Engineer: The target is holo-[acyl-carrier-protein] synthase from Halanaerobium.

Target sequence: MIIGTGVDIVKNNRIKVLIQKYEAHFLEKVYTKAEISYCQAKKDYAASFAARFAAKEAVLKALGTGMRNNSWQEIEILNNQLGKPEISLFGKTKTRATELKISNIFLSIAHEKEYSIAQVIMEGVK

Starting minibinder: DELARIIRAGERALRDAEREDLDPEDVFIRLAFAYAADDEAFNEMFMAYNRAVDVGSPEETKRALIAEGRRVLARLRRRQ

All structures and binding changes here are computed predictions, not measurements.

The first variant is Phe42Trp, where the binder's phenylalanine rests against target Lys29 and Trp72. How does it affect the bound state?

Analyst: It is predicted to destabilise it. No reliable bound arrangement emerges, so I can only infer that the larger ring fits poorly. Phe42 stays.

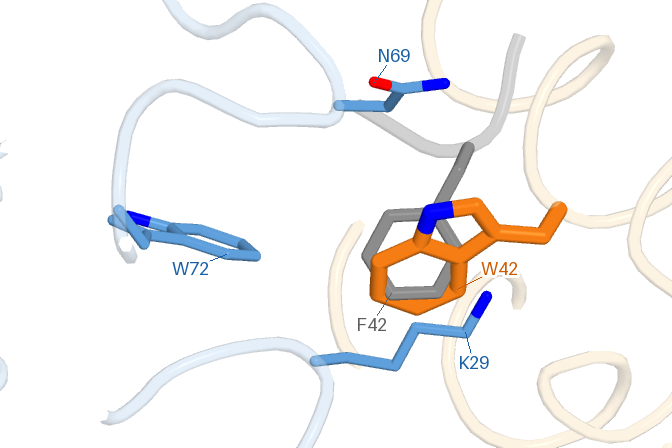
Phe42Trp, with the old side chain in gray, the new one in orange, and target Lys29, Asn69 and Trp72 in blue. In every panel, a dashed line is a polar contact in that particular model; some don't hold up in repeat predictions, and the text doesn't count them.

Engineer: Binder Asn50 hydrogen-bonds to target Arg14 and Glu57 and touches Phe53. What does Asn50Glu do to affinity?

Analyst: It reduces predicted affinity. The new contacts are uncertain, but a longer, negatively charged side chain may sit badly beside target Glu57.

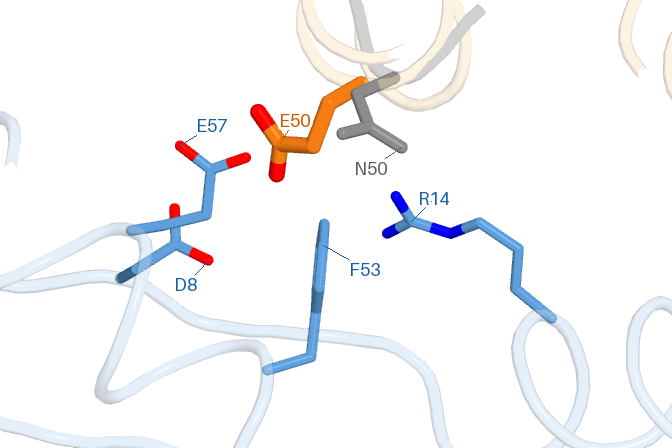
Asn50Glu beside target Asp8, Arg14, Phe53 and Glu57.

Engineer: Binder Tyr49 lies against target Arg14. Is Tyr49Phe a favourable change?

Analyst: No, it is predicted to be unfavourable, and the binder cannot be placed with confidence. Only the hydroxyl is removed, which suggests that this polar tip is useful near the arginine.

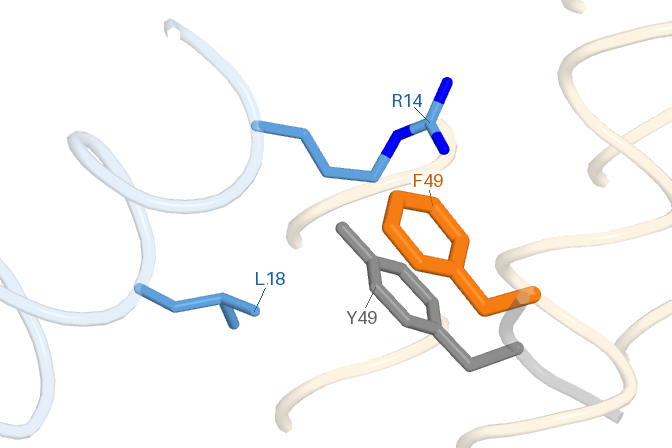
Tyr49Phe with target Arg14 and Leu18.

Engineer: Binder Glu40 touches target Arg68 and Asn69, forming a salt bridge with the arginine. Does binding get better or worse with Glu40Leu?

Analyst: Worse, according to the prediction, which gives no dependable structure. Leucine perhaps offers too little contact with this target loop to make up for the lost charge pair.

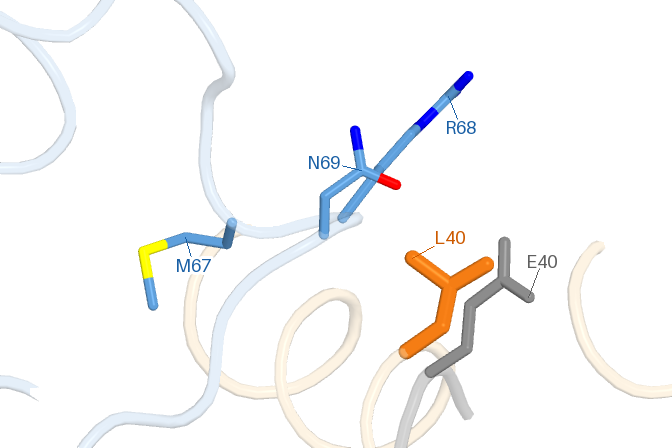
Glu40Leu near target Met67, Arg68 and Asn69.

Engineer: Binder Phe33 contacts target His25 and Lys29, and binder Phe42 contacts target Lys29 and Trp72. Is Phe33His with Phe42Glu likely to make the binder stickier?

Analyst: No, it is expected to be less sticky, and its placement is uncertain. Losing hydrophobic surface around target Lys29 may be the cost, though neither substitution can be blamed alone.

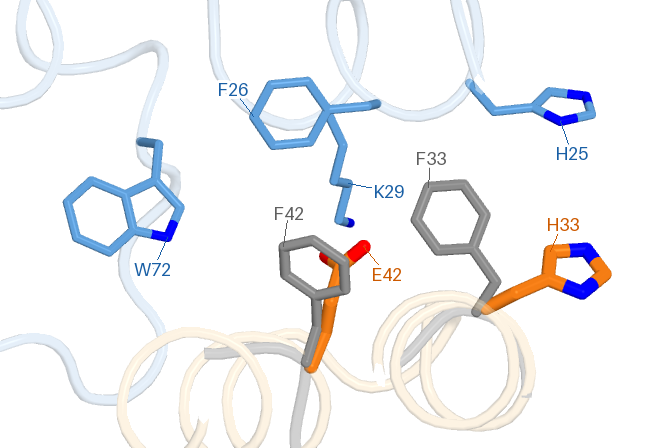
Phe33His and Phe42Glu overlaid on the earlier design's pose, with target His25, Phe26, Lys29 and Trp72.

Engineer: The backbone of binder Ala36 hydrogen-bonds to target Lys29, while binder Glu40 pairs with target Arg68. How do Ala36Glu and Glu40Trp together affect the bound state?

Analyst: They stabilise the modelled complex, making this the best design so far. Glu36 keeps the backbone bond and adds a hydrogen bond to target His25. Trp40 lies against target Arg68 and Asn69 without the salt bridge, and binder Asn50 loses its bond to target Arg14. The added hydrogen bond or a broad ring against arginine could explain the gain, but their effects cannot be separated. Both carry forward.

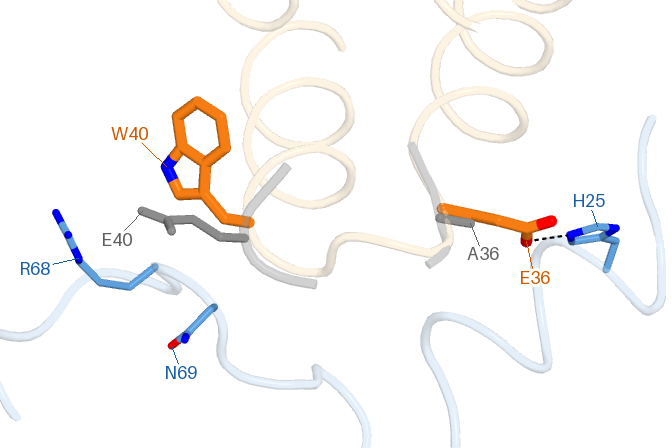
Ala36Glu and Glu40Trp with target His25, Arg68 and Asn69.

Engineer: Binder Asn43 touches target Met67 and hydrogen-bonds to Trp72 and the backbone of Arg68 and Asn70. What does Asn43Tyr do to affinity?

Analyst: Predicted affinity falls sharply, with no trustworthy pose. Asparagine's compact amide can both donate and accept hydrogen bonds, and tyrosine probably cannot reproduce that fit to the loop.

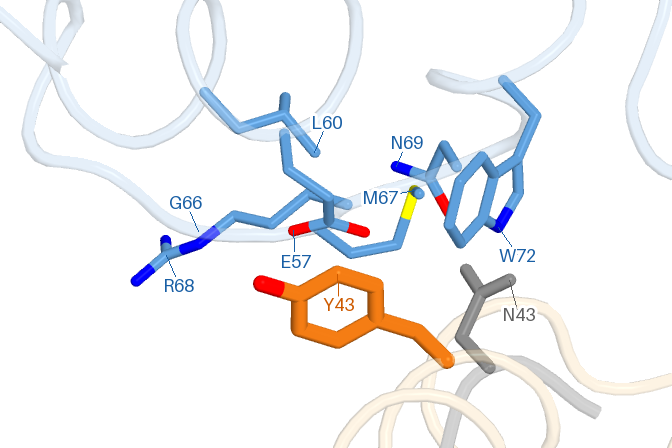
Asn43Tyr among target Met67, Arg68, Asn69 and Trp72.

Engineer: Binder Glu36 bonds to target His25 and Lys29, and binder Met47 rests on target Glu57 and Trp72. Is Glu36Gln with Met47Arg favourable?

Analyst: No, it is computed to be highly unfavourable. Gln36 keeps the backbone bond to Lys29 but loses His25. Arg47 still touches Trp72 and forms a salt bridge with Glu57. The lost bond, or the cost of partly burying a charge, may outweigh that new pair.

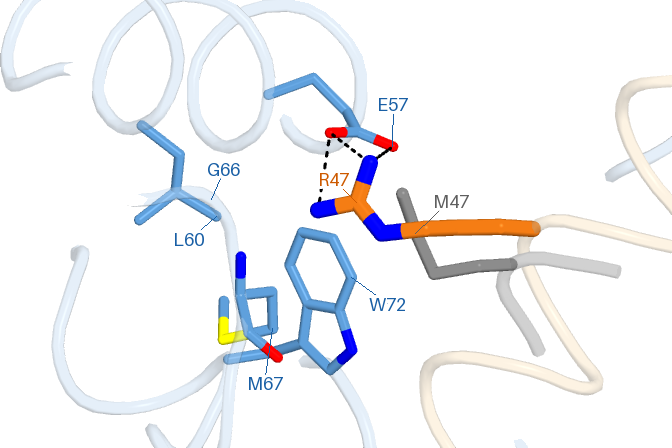
Met47Arg with target Glu57, Leu60, Met67 and Trp72.

Engineer: Back at binder Asn43, with its bonds to the target loop and Trp72, is binding better or worse with Asn43Ile?

Analyst: Far worse, the prediction says. The geometry is unresolved, but isoleucine's side chain cannot form hydrogen bonds, which again points to the amide's importance.

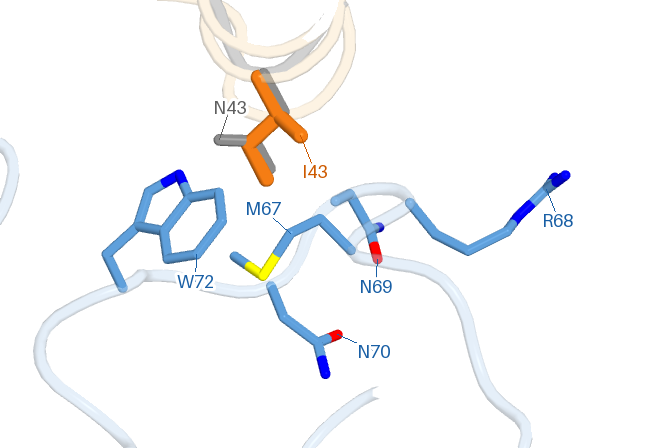
Asn43Ile overlaid on the earlier design's pose, with target Met67, Arg68, Asn70 and Trp72.

Engineer: In the best design so far, Phe33 leans on target His25. Is Phe33Arg likely to make the binder stickier?

Analyst: Yes, it is predicted to be stickier, and Arg33 is kept. It lies against target Tyr22 and hydrogen-bonds to it through the binder backbone. Binder Phe28 and Ala32 also reach Tyr22, and binder Ile29 reaches target Lys21. Meanwhile, binder Glu25 loses target Leu18, and binder Asp26 loses its bond to Tyr22. The gain may come from the helix settling around that tyrosine.

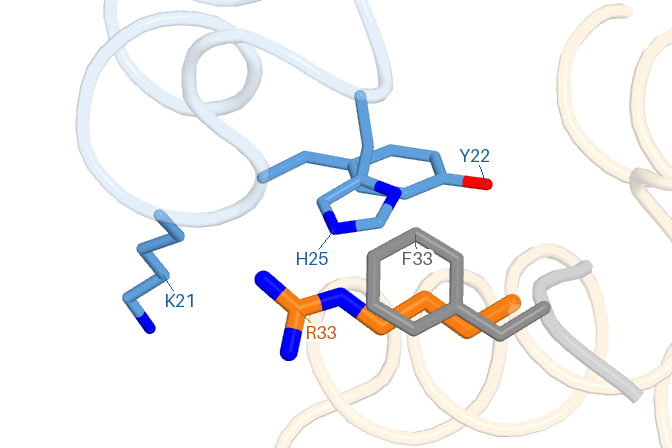
Phe33Arg beside target Lys21, Tyr22 and His25.

Engineer: Binder Asp54 forms a salt bridge with target Arg14. What is the impact of Asp54Ser on the bound state?

Analyst: Its predicted stability is about the same, so Asp54 stays. Serine makes no lasting target contact, suggesting that this salt bridge contributes little, as is common for charge pairs exposed to water.

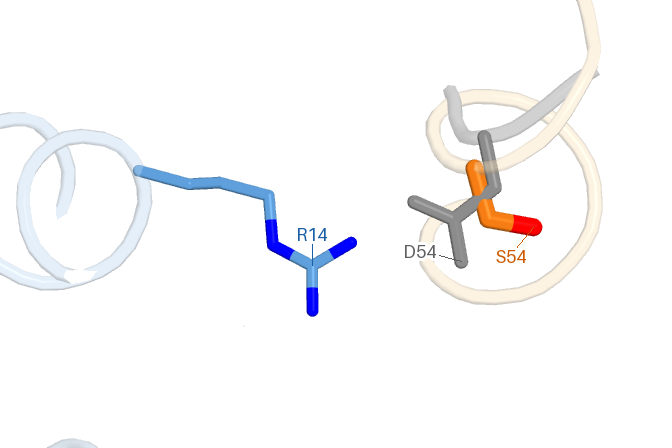
Asp54Ser with target Arg14.

Engineer: Binder Glu25 touches target Val17. What does Glu25Val do to affinity?

Analyst: It raises predicted affinity and joins the best design so far. Val25 contacts both Val17 and Lys21 on the target, although binder Asp54 loses its salt bridge. A small hydrophobic side chain probably suits the patch formed by valine and lysine's carbon chain.

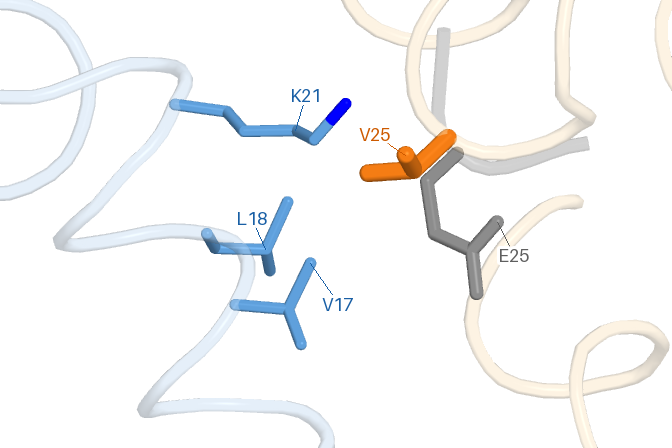
Glu25Val near target Val17, Leu18 and Lys21.

Engineer: Binder Tyr49 now rests on target Arg14 and Leu18. Is Tyr49Ser favourable?

Analyst: No, it is predicted to be strongly unfavourable. Serine only grazes Arg14, and contacts gained elsewhere do not compensate. Taken with Tyr49Phe, this suggests that the position needs both the ring and its hydroxyl.

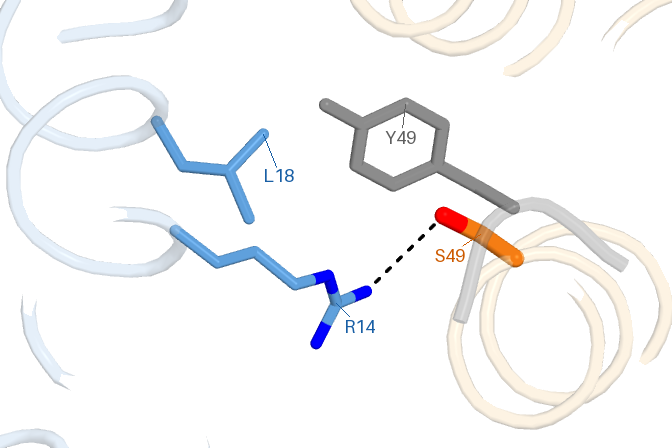
Tyr49Ser with target Arg14 and Leu18.

Engineer: Binder Asp23 just brushes target Lys21, and binder Asn50 now touches only target Phe53. Is binding better or worse with Asp23Glu plus Asn50Tyr?

Analyst: Worse, as modelled. Glu23 has no persistent contact. Tyr50 touches target Val10, Arg14 and Phe53, hydrogen-bonding to Asp8 and, through its own backbone, to Arg14. However, binder Phe46 trades target Val30 for Leu18, and binder Tyr49 loses Arg14. The bulky ring may displace its neighbours, though its effect is not isolated here.

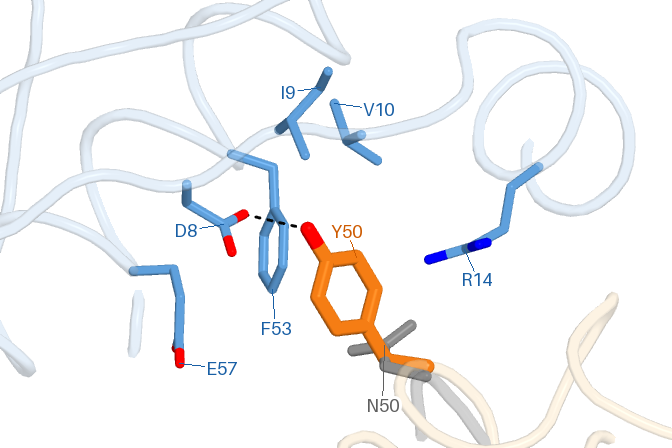
Asn50Tyr among target Asp8, Val10, Arg14 and Phe53.

Engineer: Binder Asn43 still bonds to the target's loop backbone and Trp72. Is Asn43Phe likely to make the binder stickier?

Analyst: No, it is expected to be less sticky. The ring contacts target Lys29, Asn69, Asn70 and Trp72, but the hydrogen bonds vanish. Binder Trp40 also loses target Arg68, and binder Asp39 loses Asn69. Packing apparently cannot replace the amide's bonds.

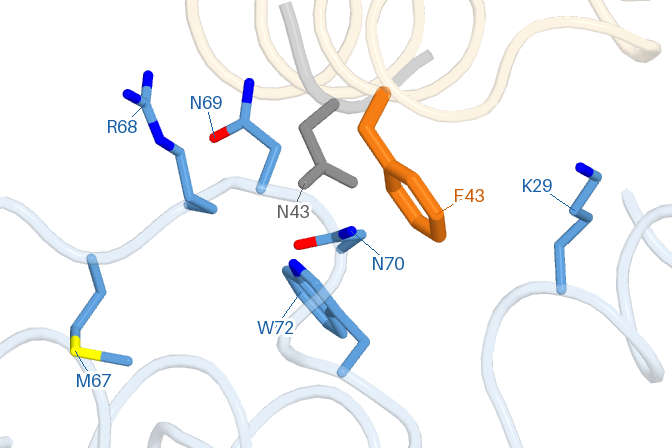
Asn43Phe with target Lys29, Asn69, Asn70 and Trp72.

Engineer: Given binder Asp23's glancing contact with target Lys21, how does Asp23Gln affect the bound state?

Analyst: Its computed stability is essentially unaltered, and Asp23 stays. Glutamine finds no steady partner, so this loop position seems peripheral.

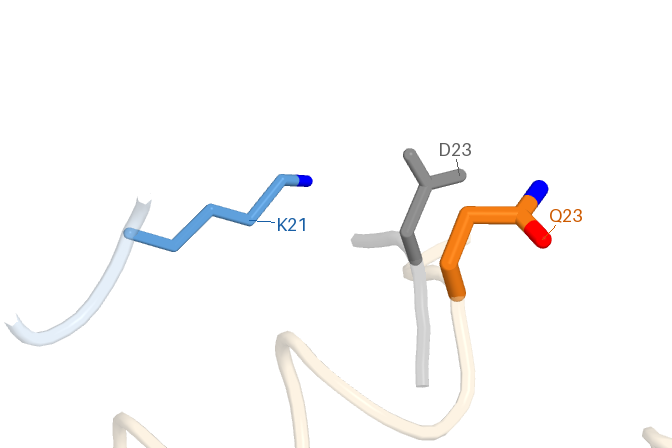
Asp23Gln near target Lys21.

Engineer: Binder Phe28 sits against target Leu18 and Tyr22. What does Phe28Asp do to affinity?

Analyst: It greatly reduces predicted affinity and leaves no convincing bound structure. A short, charged side chain is probably a poor replacement for a ring covering hydrophobic surface.

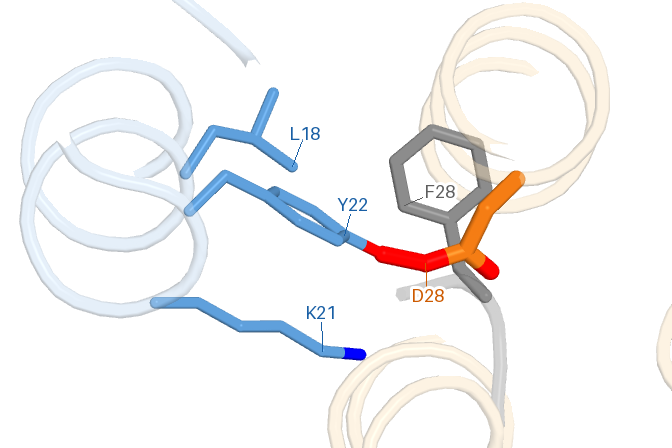
Phe28Asp beside target Leu18, Lys21 and Tyr22.

Engineer: Is Asn50Val favourable, where the binder's asparagine touches target Phe53?

Analyst: No, it is predicted to be very unfavourable, with no reliable contacts to explain so large a loss. Valine's branched shape is less suited to helices, and it offers nothing polar to the nearby target charges, so either could contribute.

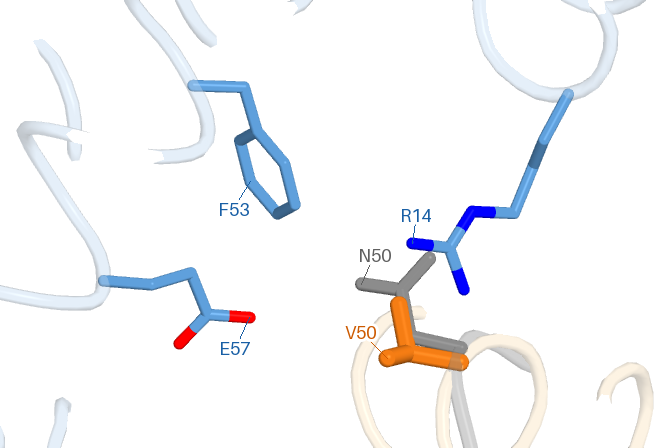
Asn50Val overlaid on the earlier design's pose, with target Arg14, Phe53 and Glu57.

Engineer: Binder Ile29 lies against target Lys21 and Tyr22. Does binding get better or worse with Ile29Trp?

Analyst: Worse, by the prediction. Tryptophan contacts target Tyr22, His25 and Phe26, and binder Asp26 regains its bond to Tyr22. But binder Phe28, Ala32 and Arg33 all lose their packing against that tyrosine, so the large ring seems to disrupt a shared fit.

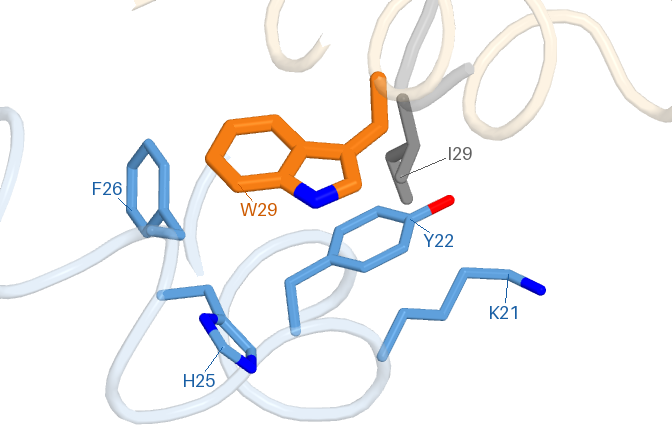
Ile29Trp with target Lys21, Tyr22, His25 and Phe26.

Engineer: Which design is best overall?

Analyst: The one carrying Glu25Val, Phe33Arg, Ala36Glu and Glu40Trp. It is predicted to bind far better than the start, with a confidently modelled interface.

Final sequence: DELARIIRAGERALRDAEREDLDPVDVFIRLARAYEADDWAFNEMFMAYNRAVDVGSPEETKRALIAEGRRVLARLRRRQ

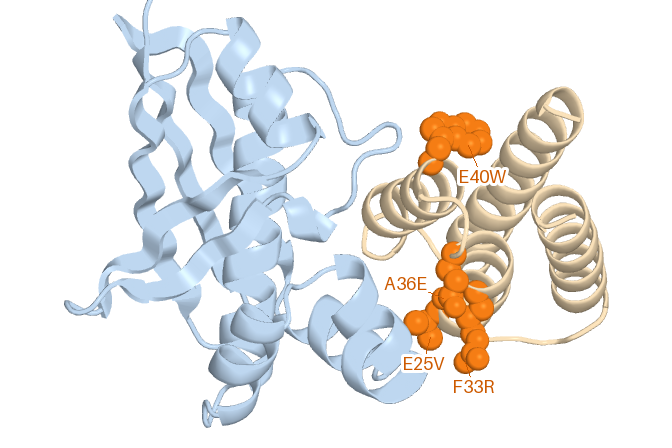
The final complex, with the target in pale blue, the binder in pale orange, and side chains that differ from the start as orange spheres.

Engineer: What does this target want from a binder?

Analyst: The predictions favour two binder helices combining close packing with well-placed hydrogen bonds. On one, hydrophobic Val25, Phe28 and Ile29 cover target Val17, Leu18, Lys21 and Tyr22. The binder's long, polar Arg33 and Glu36 both reach target Tyr22 and His25 in the final model.

On the other helix, they favour Asn43's small amide for bonding to the target loop, phenylalanine at 42 against target Lys29, tyrosine at 49 over target Arg14 and Leu18, and compact, neutral asparagine at 50. Binder Trp40 covers target Arg68, though its benefit is seen only alongside Glu36. Binder Phe46 meets target Phe26, Val30, Phe53 and Trp72 and looks like a hydrophobic anchor, but no variant tests it.

The predictions argue against replacing binder Asn43 or Asn50, removing the rings at 28 or 49, or putting tryptophan at 29 or 42, while loop positions 23 and 54 appear tolerant. They favour preserving the fit of neighbouring residues over adding contacts at a single position.